Student: The binder covers a target surface made of one face of a helix, a short loop and the strand that follows. The target is a bacterial CopG family transcriptional regulator, possibly just one domain of it, and the binder is a nanobody.

Target: MEKRIGVVGIIVENRLENAPKVNAILSHHASMILGRMGIPDRERDLGLIALVIEGTTDEIGALTGKLGALPGVTVKTALAPPKGEKKK

Starting nanobody: QVQLQESGGGTVQPGGSLKLSCSAAPERISDKRSVGWFRQAPGQEREFVAGIRGYGGGTYYADSVKGRFTISRDNAMNAVYLQMNSVKAEDTAVYYCAAFAALNWGFRPDEAFYWGQGTQVTVSS

Backbone model:
Amino acid sequence: MEKRIGVVGIIVENRLENAPKVNAILSHHASMILGRMGIPDRERDLGLIALVIEGTTDEIGALTGKLGALPGVTVKTALAPPKGEKKK
Amino acid sequence: QVQLQESGGGTVQPGGSLKLSCSAAPERISDKRSVGWFRQAPGQEREFVAGIRGYGGGTYYADSVKGRFTISRDNAMNAVYLQMNSVKAEDTAVYYCAAFAALNWGFRPDEAFYWGQGTQVTVSS
Repeated sequence: MEKRIGVVGIIVENRLENAPKVNAILSHHASMILGRMGIPDRERDLGLIALVIEGTTDEIGALTGKLGALPGVTVKTALAPPKGEKKK
Repeated sequence: QVQLQESGGGTVQPGGSLKLSCSAAPERISDKRSVGWFRQAPGQEREFVAGIRGYGGGTYYADSVKGRFTISRDNAMNAVYLQMNSVKAEDTAVYYCAAFAALNWGFRPDEAFYWGQGTQVTVSS
């Protein structure tokens, strides 16, 4: 299966409840996570996380699906075009 | 699951030297991960000691160890090292290594993907 490279944006509401759950999911999928930047906002009770990822569409879907299933967690993904495909 | 393994701990006299190692099998940690060393003395929280970023991104040190400790990596050995020189009694602790994403923007303990079990360093006269 072809590996895809991309970015994942994650917004985590209810940080006390959700941050540990999000971190556990990310650690479970660590092999596909190349980069991570996180900024907490304690005043708004938000966590902002950006990931650089590389994985098959199945692997990426498993990660984003688990994250998106958490109430108060928003996930958006952008993938680079597959190797050999370019927009004209 | 990836399990980090620290080694090289032991007893050392004040002013002495010790070299700690961190490795992971089967995962490669030496060229694709940021790695941090942390330490915890009894009754204290785990504190950052030194870190080395992936992709050649440089090294970082806590003020308390600057000039005395050196972090390095050896990609061929798949290992990260902490060279501890001029050790002091306050360096006595359990030392842990932790692996992070290659492009992690810090060495926050809650962002670590993997931790080792720890190795004891005791500085005693």

How should I picture the site?

Tutor: The target's helix presents Asn23, Leu26, Ser27, Ala30 and Ser31, its loop holds Ile33, and its strand runs from Leu34 to Pro40. The nanobody meets it mostly through CDR3, and numbering is sequential along each chain. All structures and binding outcomes here are computed predictions, not measurements. Each design mutates the reference, the best nanobody so far.

Student: The first design changes leucine 103 to isoleucine and phenylalanine 113 to tyrosine, both in CDR3. Leu103 pairs backbones with target Leu34, and Phe113 lies against target Leu26, Ser27, Ala30 and Ile33. Say whether this raises predicted binding.

Tutor: It doesn't; it lowers it, and no reliable pose emerges. A hydroxyl may be unwelcome on that largely nonpolar patch, but either mutation could be responsible.

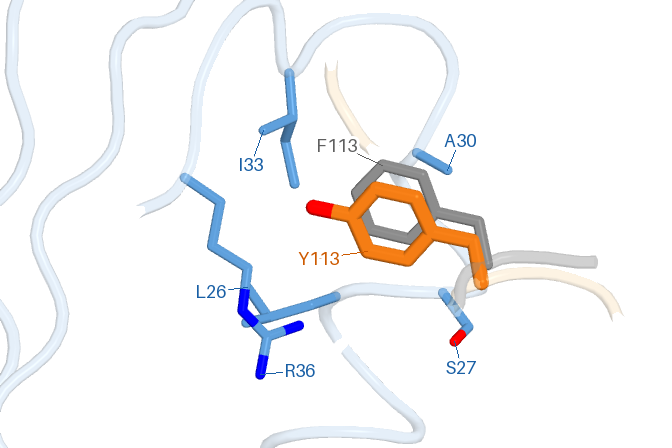
Phenylalanine 113 to tyrosine near target Leu26, Ala30 and Ile33, with the old side chain gray, the new one orange and target residues blue. The close-ups each come from a single predicted structure, whose polar contacts are dashed; only those that persist from model to model count as bonds in the text.

Student: Next are leucine 103 to phenylalanine, at that same backbone pairing, and tyrosine 114 to leucine, where the CDR3 ring rests on target Ala30. Would you keep this design or drop it?

Tutor: Drop it; predicted binding suffers, and its placement is uncertain. Position 103 may lack room for a ring, or 114 may need one.

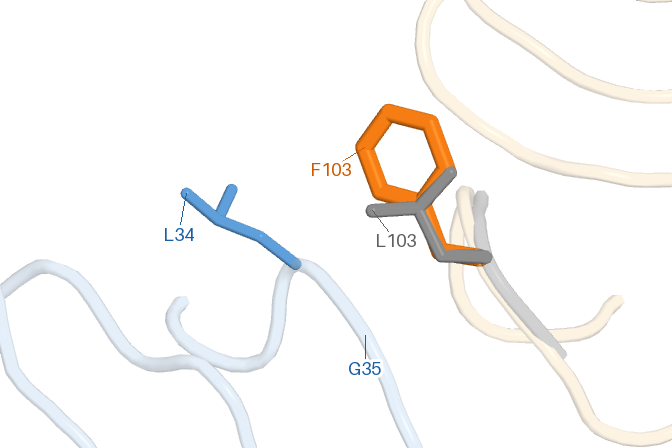
Leucine 103 to phenylalanine beside target Leu34 and Gly35.

Student: Take tryptophan 105 to phenylalanine with tyrosine 114 to isoleucine. Trp105, in CDR3, pairs backbones with target Arg36 and leans on Met37, while Tyr114 covers Ala30. Does this design bind more tightly than the reference?

Tutor: No, less tightly by prediction, with no dependable pose. Both side chains shrink, so lost packing is a plausible cause.

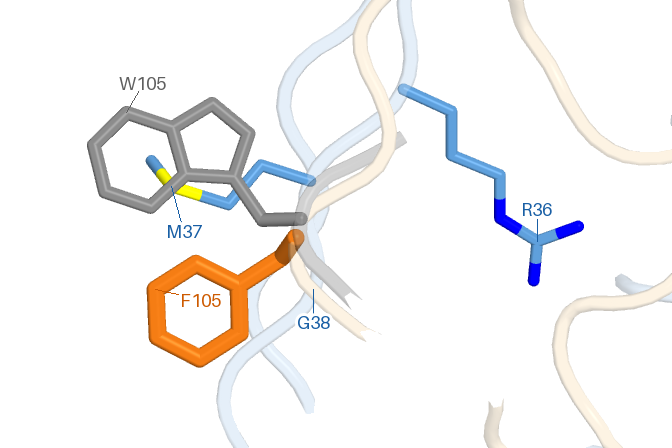
Tryptophan 105 to phenylalanine near target Arg36, Met37 and Gly38.

Student: Leucine 103 to phenylalanine returns, now with glutamate 111 to isoleucine. Leu103 pairs with target Leu34, and Glu111 in CDR3 lies against target Arg36. What does this do to predicted affinity?

Tutor: It lowers it, leaving the pose unresolved. Removing an acid beside an arginine could hurt, though Phe103 is common to two weaker designs and is also suspect.

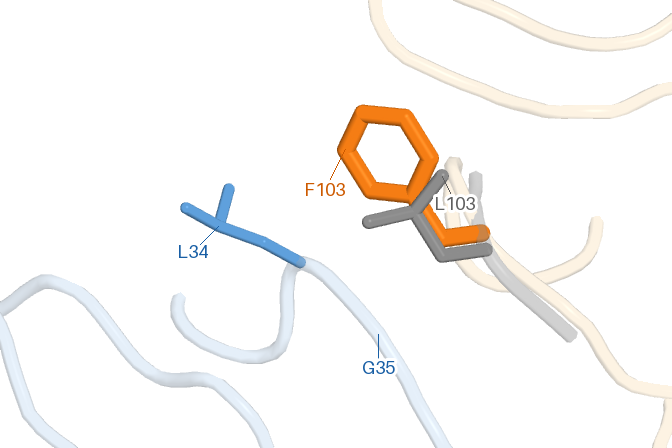
Leucine 103 to phenylalanine, with target Leu34 and Gly35.

Student: Now glutamate 111 to aspartate and tyrosine 114 to phenylalanine, at the contacts with target Arg36 and Ala30. My colleague thinks this binds more poorly than the reference. Is that true?

Tutor: No, it is predicted to bind more strongly and becomes the reference. Asp111 forms a salt bridge with target Arg36 and a hydrogen bond to the Gly38 backbone, while Phe114 still covers Ala30. The binder's Leu103 and Asp110 gain backbone bonds to target Arg36 as Trp105 loses its own, and Phe113 packs less on Ser27. The shorter acid probably places its charge better, though Phe114 may contribute.

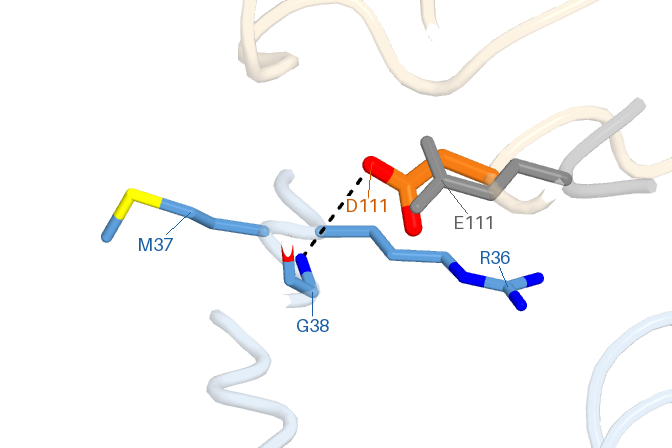
Glutamate 111 to aspartate beside target Arg36, Met37 and Gly38.

Student: Consider arginine 33 to glutamine and phenylalanine 113 to serine. The binder's Arg33, in CDR1, now only grazes target Ala30 and Ser31, while Phe113 sits against Leu26, Ala30, Ile33 and Arg36. Say whether predicted binding rises.

Tutor: It doesn't; it falls sharply, and no trustworthy pose remains. Serine is small and polar, so I suspect it leaves bare the patch that the ring covers.

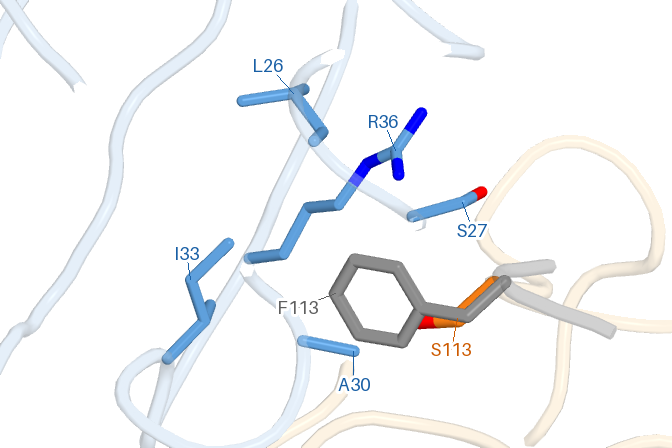
Phenylalanine 113 to serine near target Leu26, Ala30, Ile33 and Arg36.

Student: Then come aspartate 111 to glutamine and alanine 112 to serine. Asp111 bonds to target Arg36 and Gly38, and its neighbor Ala112 brushes Ser27 and Arg36. Keep or drop?

Tutor: Drop it; predicted binding suffers badly, with no settled pose. Neutral glutamine cannot form a salt bridge, which seems the likelier cost.

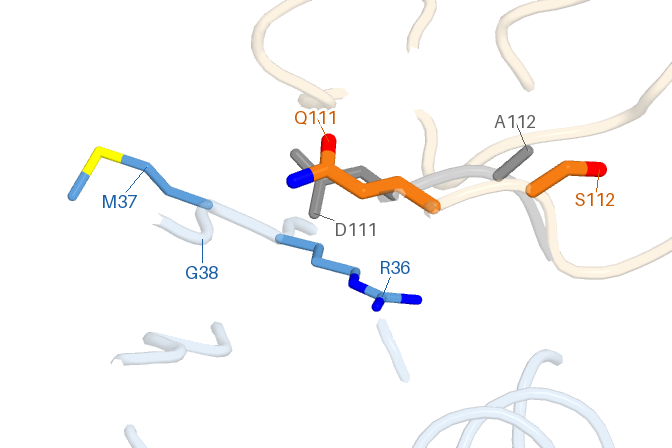
Aspartate 111 to glutamine and alanine 112 to serine, with target Arg36, Met37 and Gly38.

Student: What about arginine 33 to tyrosine with asparagine 104 to arginine? Arg33 skims target Ala30 and Ser31, and Asn104 in CDR3 skims Arg36. Is binding tighter than the reference's?

Tutor: No, it is predicted to be far weaker, and the pose is uncertain. Those faint contacts explain little, though a new arginine might repel target Arg36.

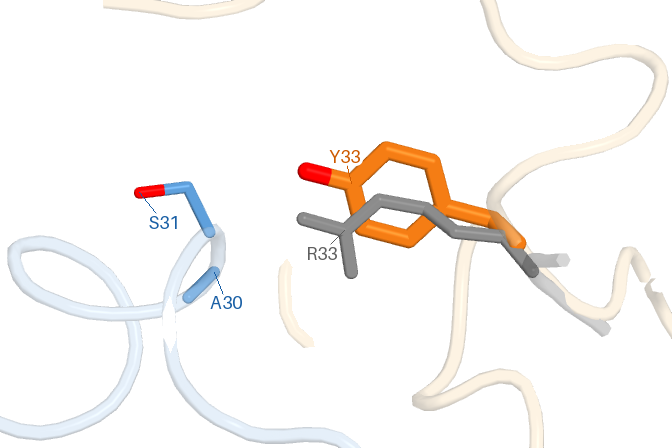
Arginine 33 to tyrosine near target Ala30 and Ser31.

Student: Within CDR3, take alanine 101 to arginine and tryptophan 105 to tyrosine. Ala101 nestles against target Gly35, and Trp105 against Met37. What happens to predicted affinity?

Tutor: It drops steeply, without a credible pose. Arginine may be too large where alanine approaches the strand so closely, and tyrosine may cover the methionine less well.

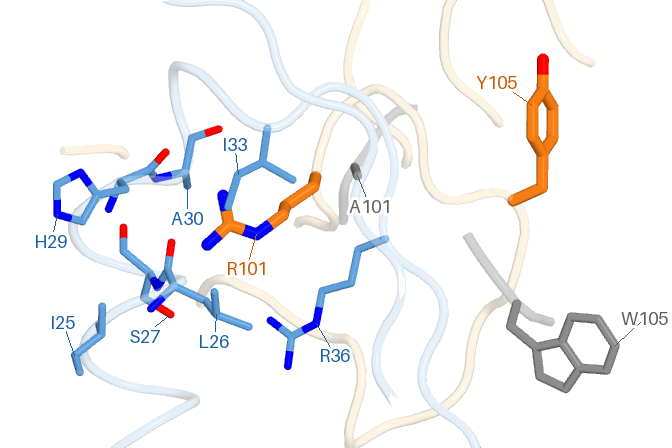
Tryptophan 105 to tyrosine and alanine 101 to arginine, laid onto the earlier design's pose, with target residues including Leu26, Ala30, Ile33 and Arg36.

Student: Next are arginine 108 to tyrosine and phenylalanine 113 to methionine. Arg108 in CDR3 lightly touches target Gly38 and Pro40, and Phe113 covers the patch around Leu26 and Ile33. Is my colleague right to expect poorer binding?

Tutor: Yes, predicted binding is much poorer, with no clear pose. Methionine is nonpolar but flexible, so the patch may want a rigid ring. Losing Arg108 could also matter.

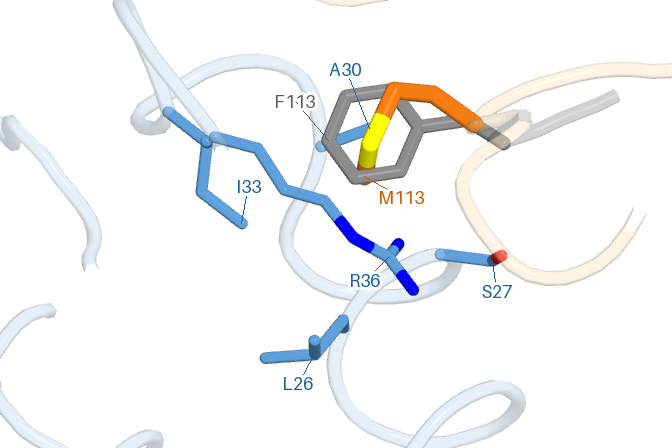
Phenylalanine 113 to methionine near target Leu26, Ala30, Ile33 and Arg36.

Student: Try aspartate 110 to glutamate and aspartate 111 to lysine. Asp110's backbone bonds to target Arg36, and Asp111 makes the salt bridge with it. Say whether this raises predicted binding.

Tutor: It doesn't; it lowers it greatly, and the binder has no reliable placement. Lysine presumably turns the attraction to target Arg36 into repulsion.

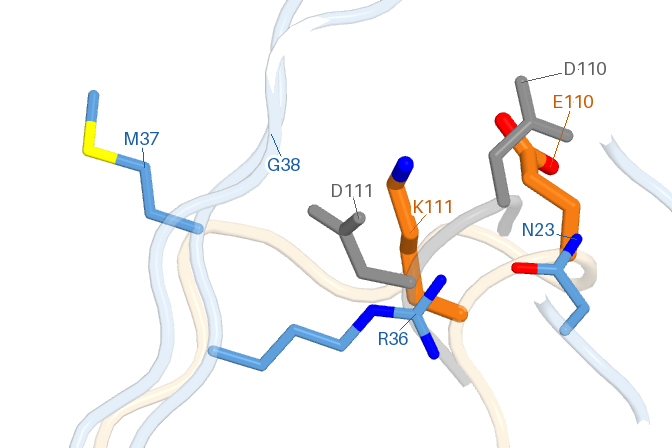
Aspartate 111 to lysine and aspartate 110 to glutamate, with target Asn23, Arg36, Met37 and Gly38.

Student: Now lysine 32 to arginine and alanine 102 to methionine. Lys32 in CDR1 has no lasting target contact, and Ala102 in CDR3 pairs backbones with target Leu34. Would you keep or drop this one?

Tutor: Keep it; predicted binding improves, making it the new reference. Met102 preserves the backbone pairing, and Arg32 just brushes target Leu34. So little changes that the contacts don't explain the gain.

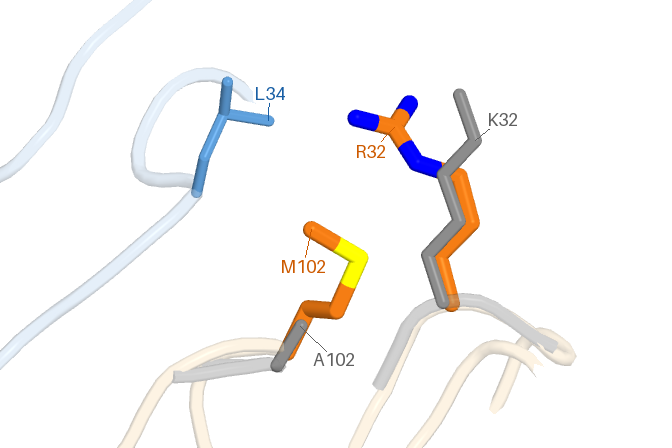
Alanine 102 to methionine and lysine 32 to arginine beside target Leu34.

Student: Another design has arginine 108 to isoleucine and phenylalanine 114 to proline. Arg108 grazes target Gly38, and Phe114 rests on Ser27 and Ala30. Does it bind more tightly than the reference?

Tutor: No, far less tightly in the prediction, which settles on no pose. Proline removes the aromatic ring and restricts the backbone, possibly distorting CDR3, although Ile108 may share the blame.

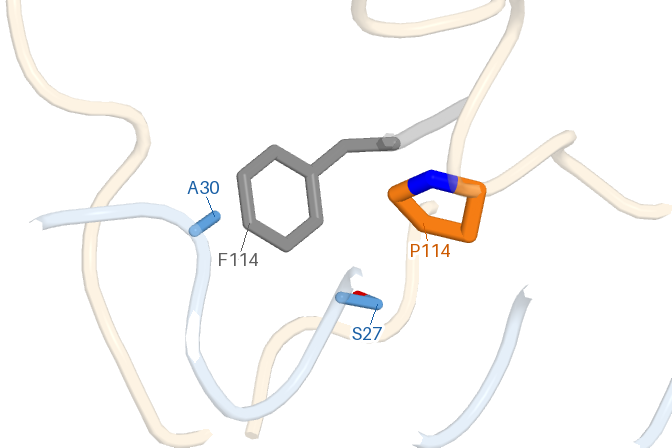
Phenylalanine 114 to proline near target Ser27 and Ala30.

Student: Take arginine 33 to phenylalanine and aspartate 111 to glutamate. Arg33 skims target Ala30, Ser31 and Ile33, while Asp111 bonds to Arg36 and Gly38 and touches Met37. What does that do to predicted affinity?

Tutor: It lowers it a great deal. Phe33 hardly reaches target Ala30. Glu111 keeps the Gly38 bond and lies against Arg36, but the salt bridge and Met37 contact vanish. The binder's Leu103 and Asp110 also lose their backbone bonds to target Arg36. This largely undoes the earlier rearrangement, suggesting that the acid's length matters as well as its charge.

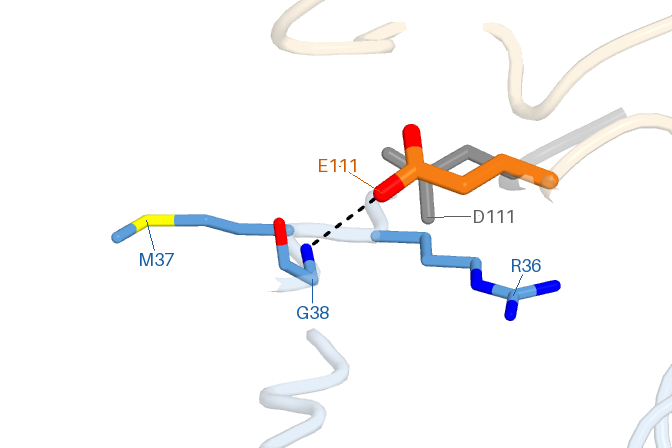
Aspartate 111 to glutamate beside target Arg36, Met37 and Gly38.

Student: Then there is tryptophan 105 to lysine with aspartate 111 to tyrosine. Both old residues touch target Met37, and Asp111 also holds Arg36 and Gly38. My colleague expects weaker binding. Do you agree?

Tutor: Yes, it is predicted to be far weaker, with no convincing pose. The design gives up both the broad ring and the acid, and either loss could loosen its hold on the strand.

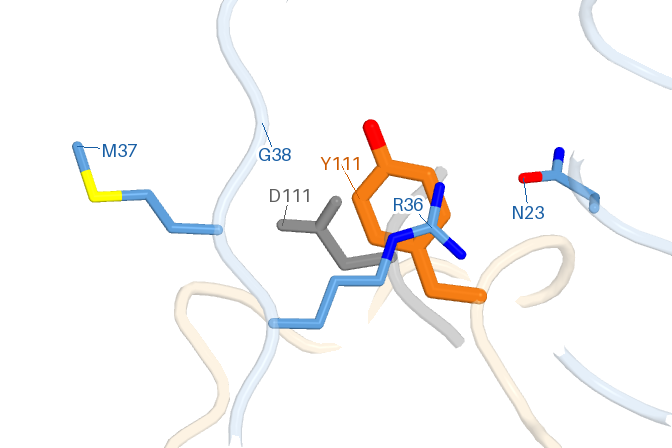
Aspartate 111 to tyrosine, with target Asn23, Arg36, Met37 and Gly38.

Student: Consider tyrosine 55 to arginine and aspartate 110 to tryptophan. Tyr55 in CDR2 makes no persistent target contact, and Asp110 bonds to target Arg36 through its backbone. Say whether predicted binding rises.

Tutor: It does, and this becomes the reference. Trp110 retains that bond, adds one to the backbone of target Gly38, and lies over Gly38 and Pro40. The binder's Leu103 now packs against target Leu34 too. A flat ring suits exposed glycine and proline, so tryptophan is the likelier contributor, though Arg55, still without a contact, may act indirectly.

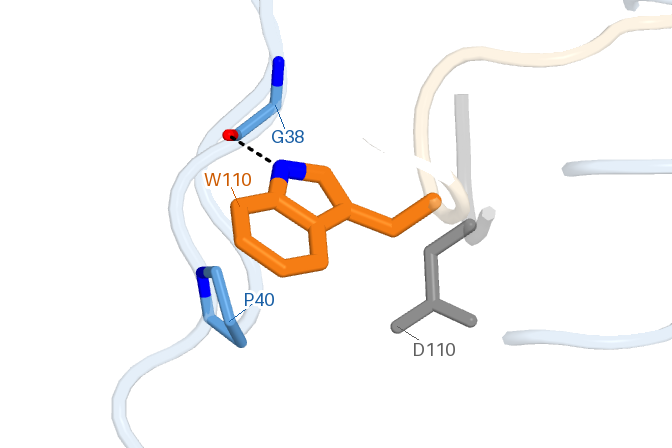
Aspartate 110 to tryptophan near target Gly38 and Pro40.

Student: In CDR1, take arginine 32 to isoleucine and arginine 33 to tryptophan. Arg32 now has no stable contact, and Arg33 brushes target Ala30 and Ser31. Keep it or drop it?

Tutor: Drop it; predicted binding suffers heavily, and no pose is dependable. The old contacts don't account for that, though two bulky nonpolar residues might reshape the loop.

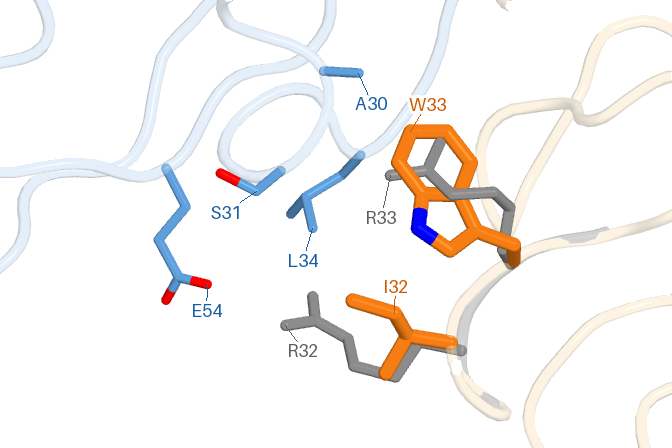
Arginine 33 to tryptophan and arginine 32 to isoleucine, laid onto the earlier design's pose, with target Ala30, Ser31, Leu34 and Glu54.

Student: Arginine 33 to phenylalanine appears again, with arginine 53 to glycine. Arg33 grazes target Ala30 and Ser31, and Arg53 in CDR2 has no regular contact. Is binding tighter than the reference's?

Tutor: Yes, it is predicted to be tighter, so both mutations enter the reference. Phe33 settles onto target Ala30, Phe113 gains packing on Ser27, and Gly53 makes no steady contact. The ring may extend the nonpolar cover of the helix, but Gly53 could help indirectly. Phe33's earlier poor showing may therefore reflect its partner, Glu111.

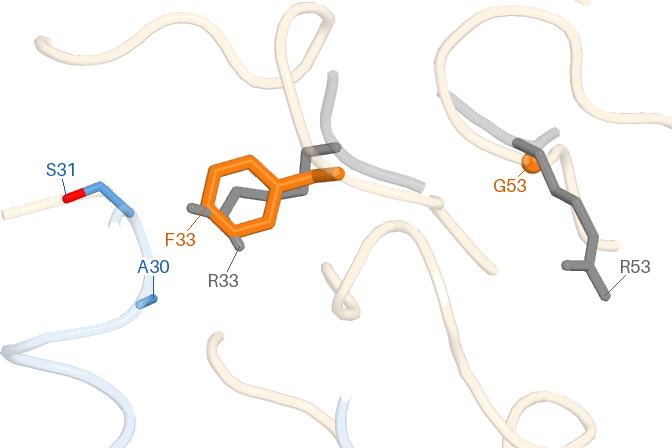
Arginine 33 to phenylalanine near target Ala30 and Ser31.

Student: Now leucine 103 to isoleucine and tryptophan 110 to alanine. Leu103 pairs backbones with target Leu34 and Arg36 and packs against Leu34 and Gly35. Trp110 bonds to Arg36 and Gly38 and covers Gly38 and Pro40. What happens to predicted affinity?

Tutor: It falls. Both positions keep their own backbone bonds but lose their packing, and position 110 loses its bond to target Gly38. The binder's Arg108 picks up a bond there, while Asp111 packs less on target Arg36 and Met37. Backbone bonds apparently cannot make up for lost side-chain fit.

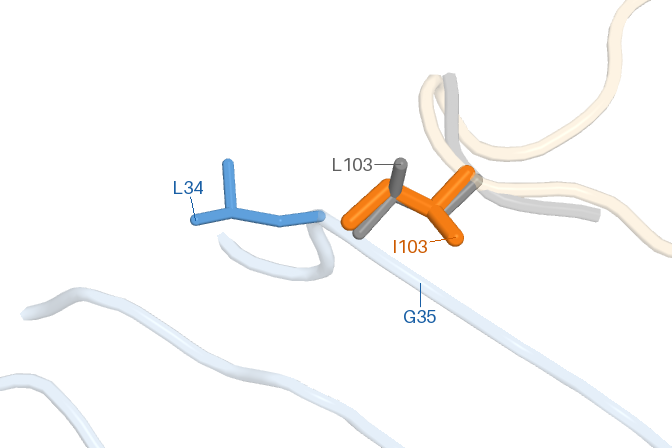
Leucine 103 to isoleucine beside target Leu34 and Gly35.

Student: Which design is best overall?

Tutor: The one that adds Phe33 and Gly53. It also carries Arg32, Arg55, Met102, Trp110, Asp111 and Phe114, and is predicted to bind far better than the starting nanobody, with a confidently modelled interface.

Its sequence: QVQLQESGGGTVQPGGSLKLSCSAAPERISDRFSVGWFRQAPGQEREFVAGIGGRGGGTYYADSVKGRFTISRDNAMNAVYLQMNSVKAEDTAVYYCAAFAMLNWGFRPWDAFFWGQGTQVTVSS

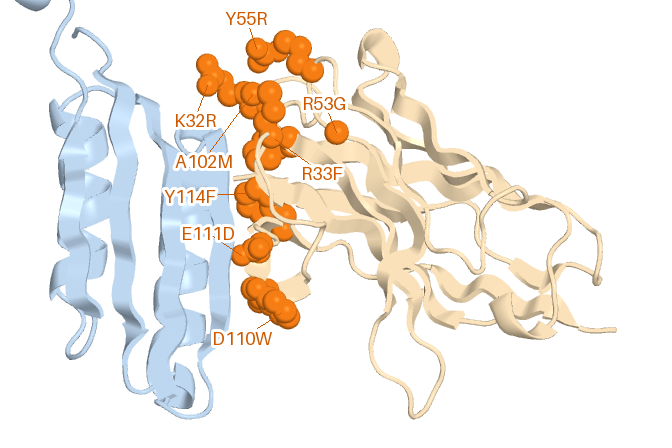
The whole final complex, with the target pale blue, the binder pale orange and side chains that differ from the start as orange spheres.

Student: So what does this target want from a binder?

Tutor: The predictions favor a CDR3 that pairs with the target's strand and covers its helix with aromatic rings. Along the strand, binder positions 102 and 103 supply backbone bonds, with leucine preferred at 103. A small Ala101 fits against target Gly35, Trp105 covers Met37, and Trp110 covers Gly38 and Pro40. Position 111 favors the short acid aspartate, facing target Arg36. On the helix, the favored residues are Phe113 over the patch around target Leu26 and Ile33, with Phe114 and Phe33 on Ala30.

The predictions discourage lengthening, neutralizing or reversing the acid at 111, replacing Leu103 or Phe113, shrinking either tryptophan, crowding position 101 and putting a nonaromatic residue at 114. Since every design changes two residues at once, each preference is an inference, with the best support for aspartate facing target Arg36.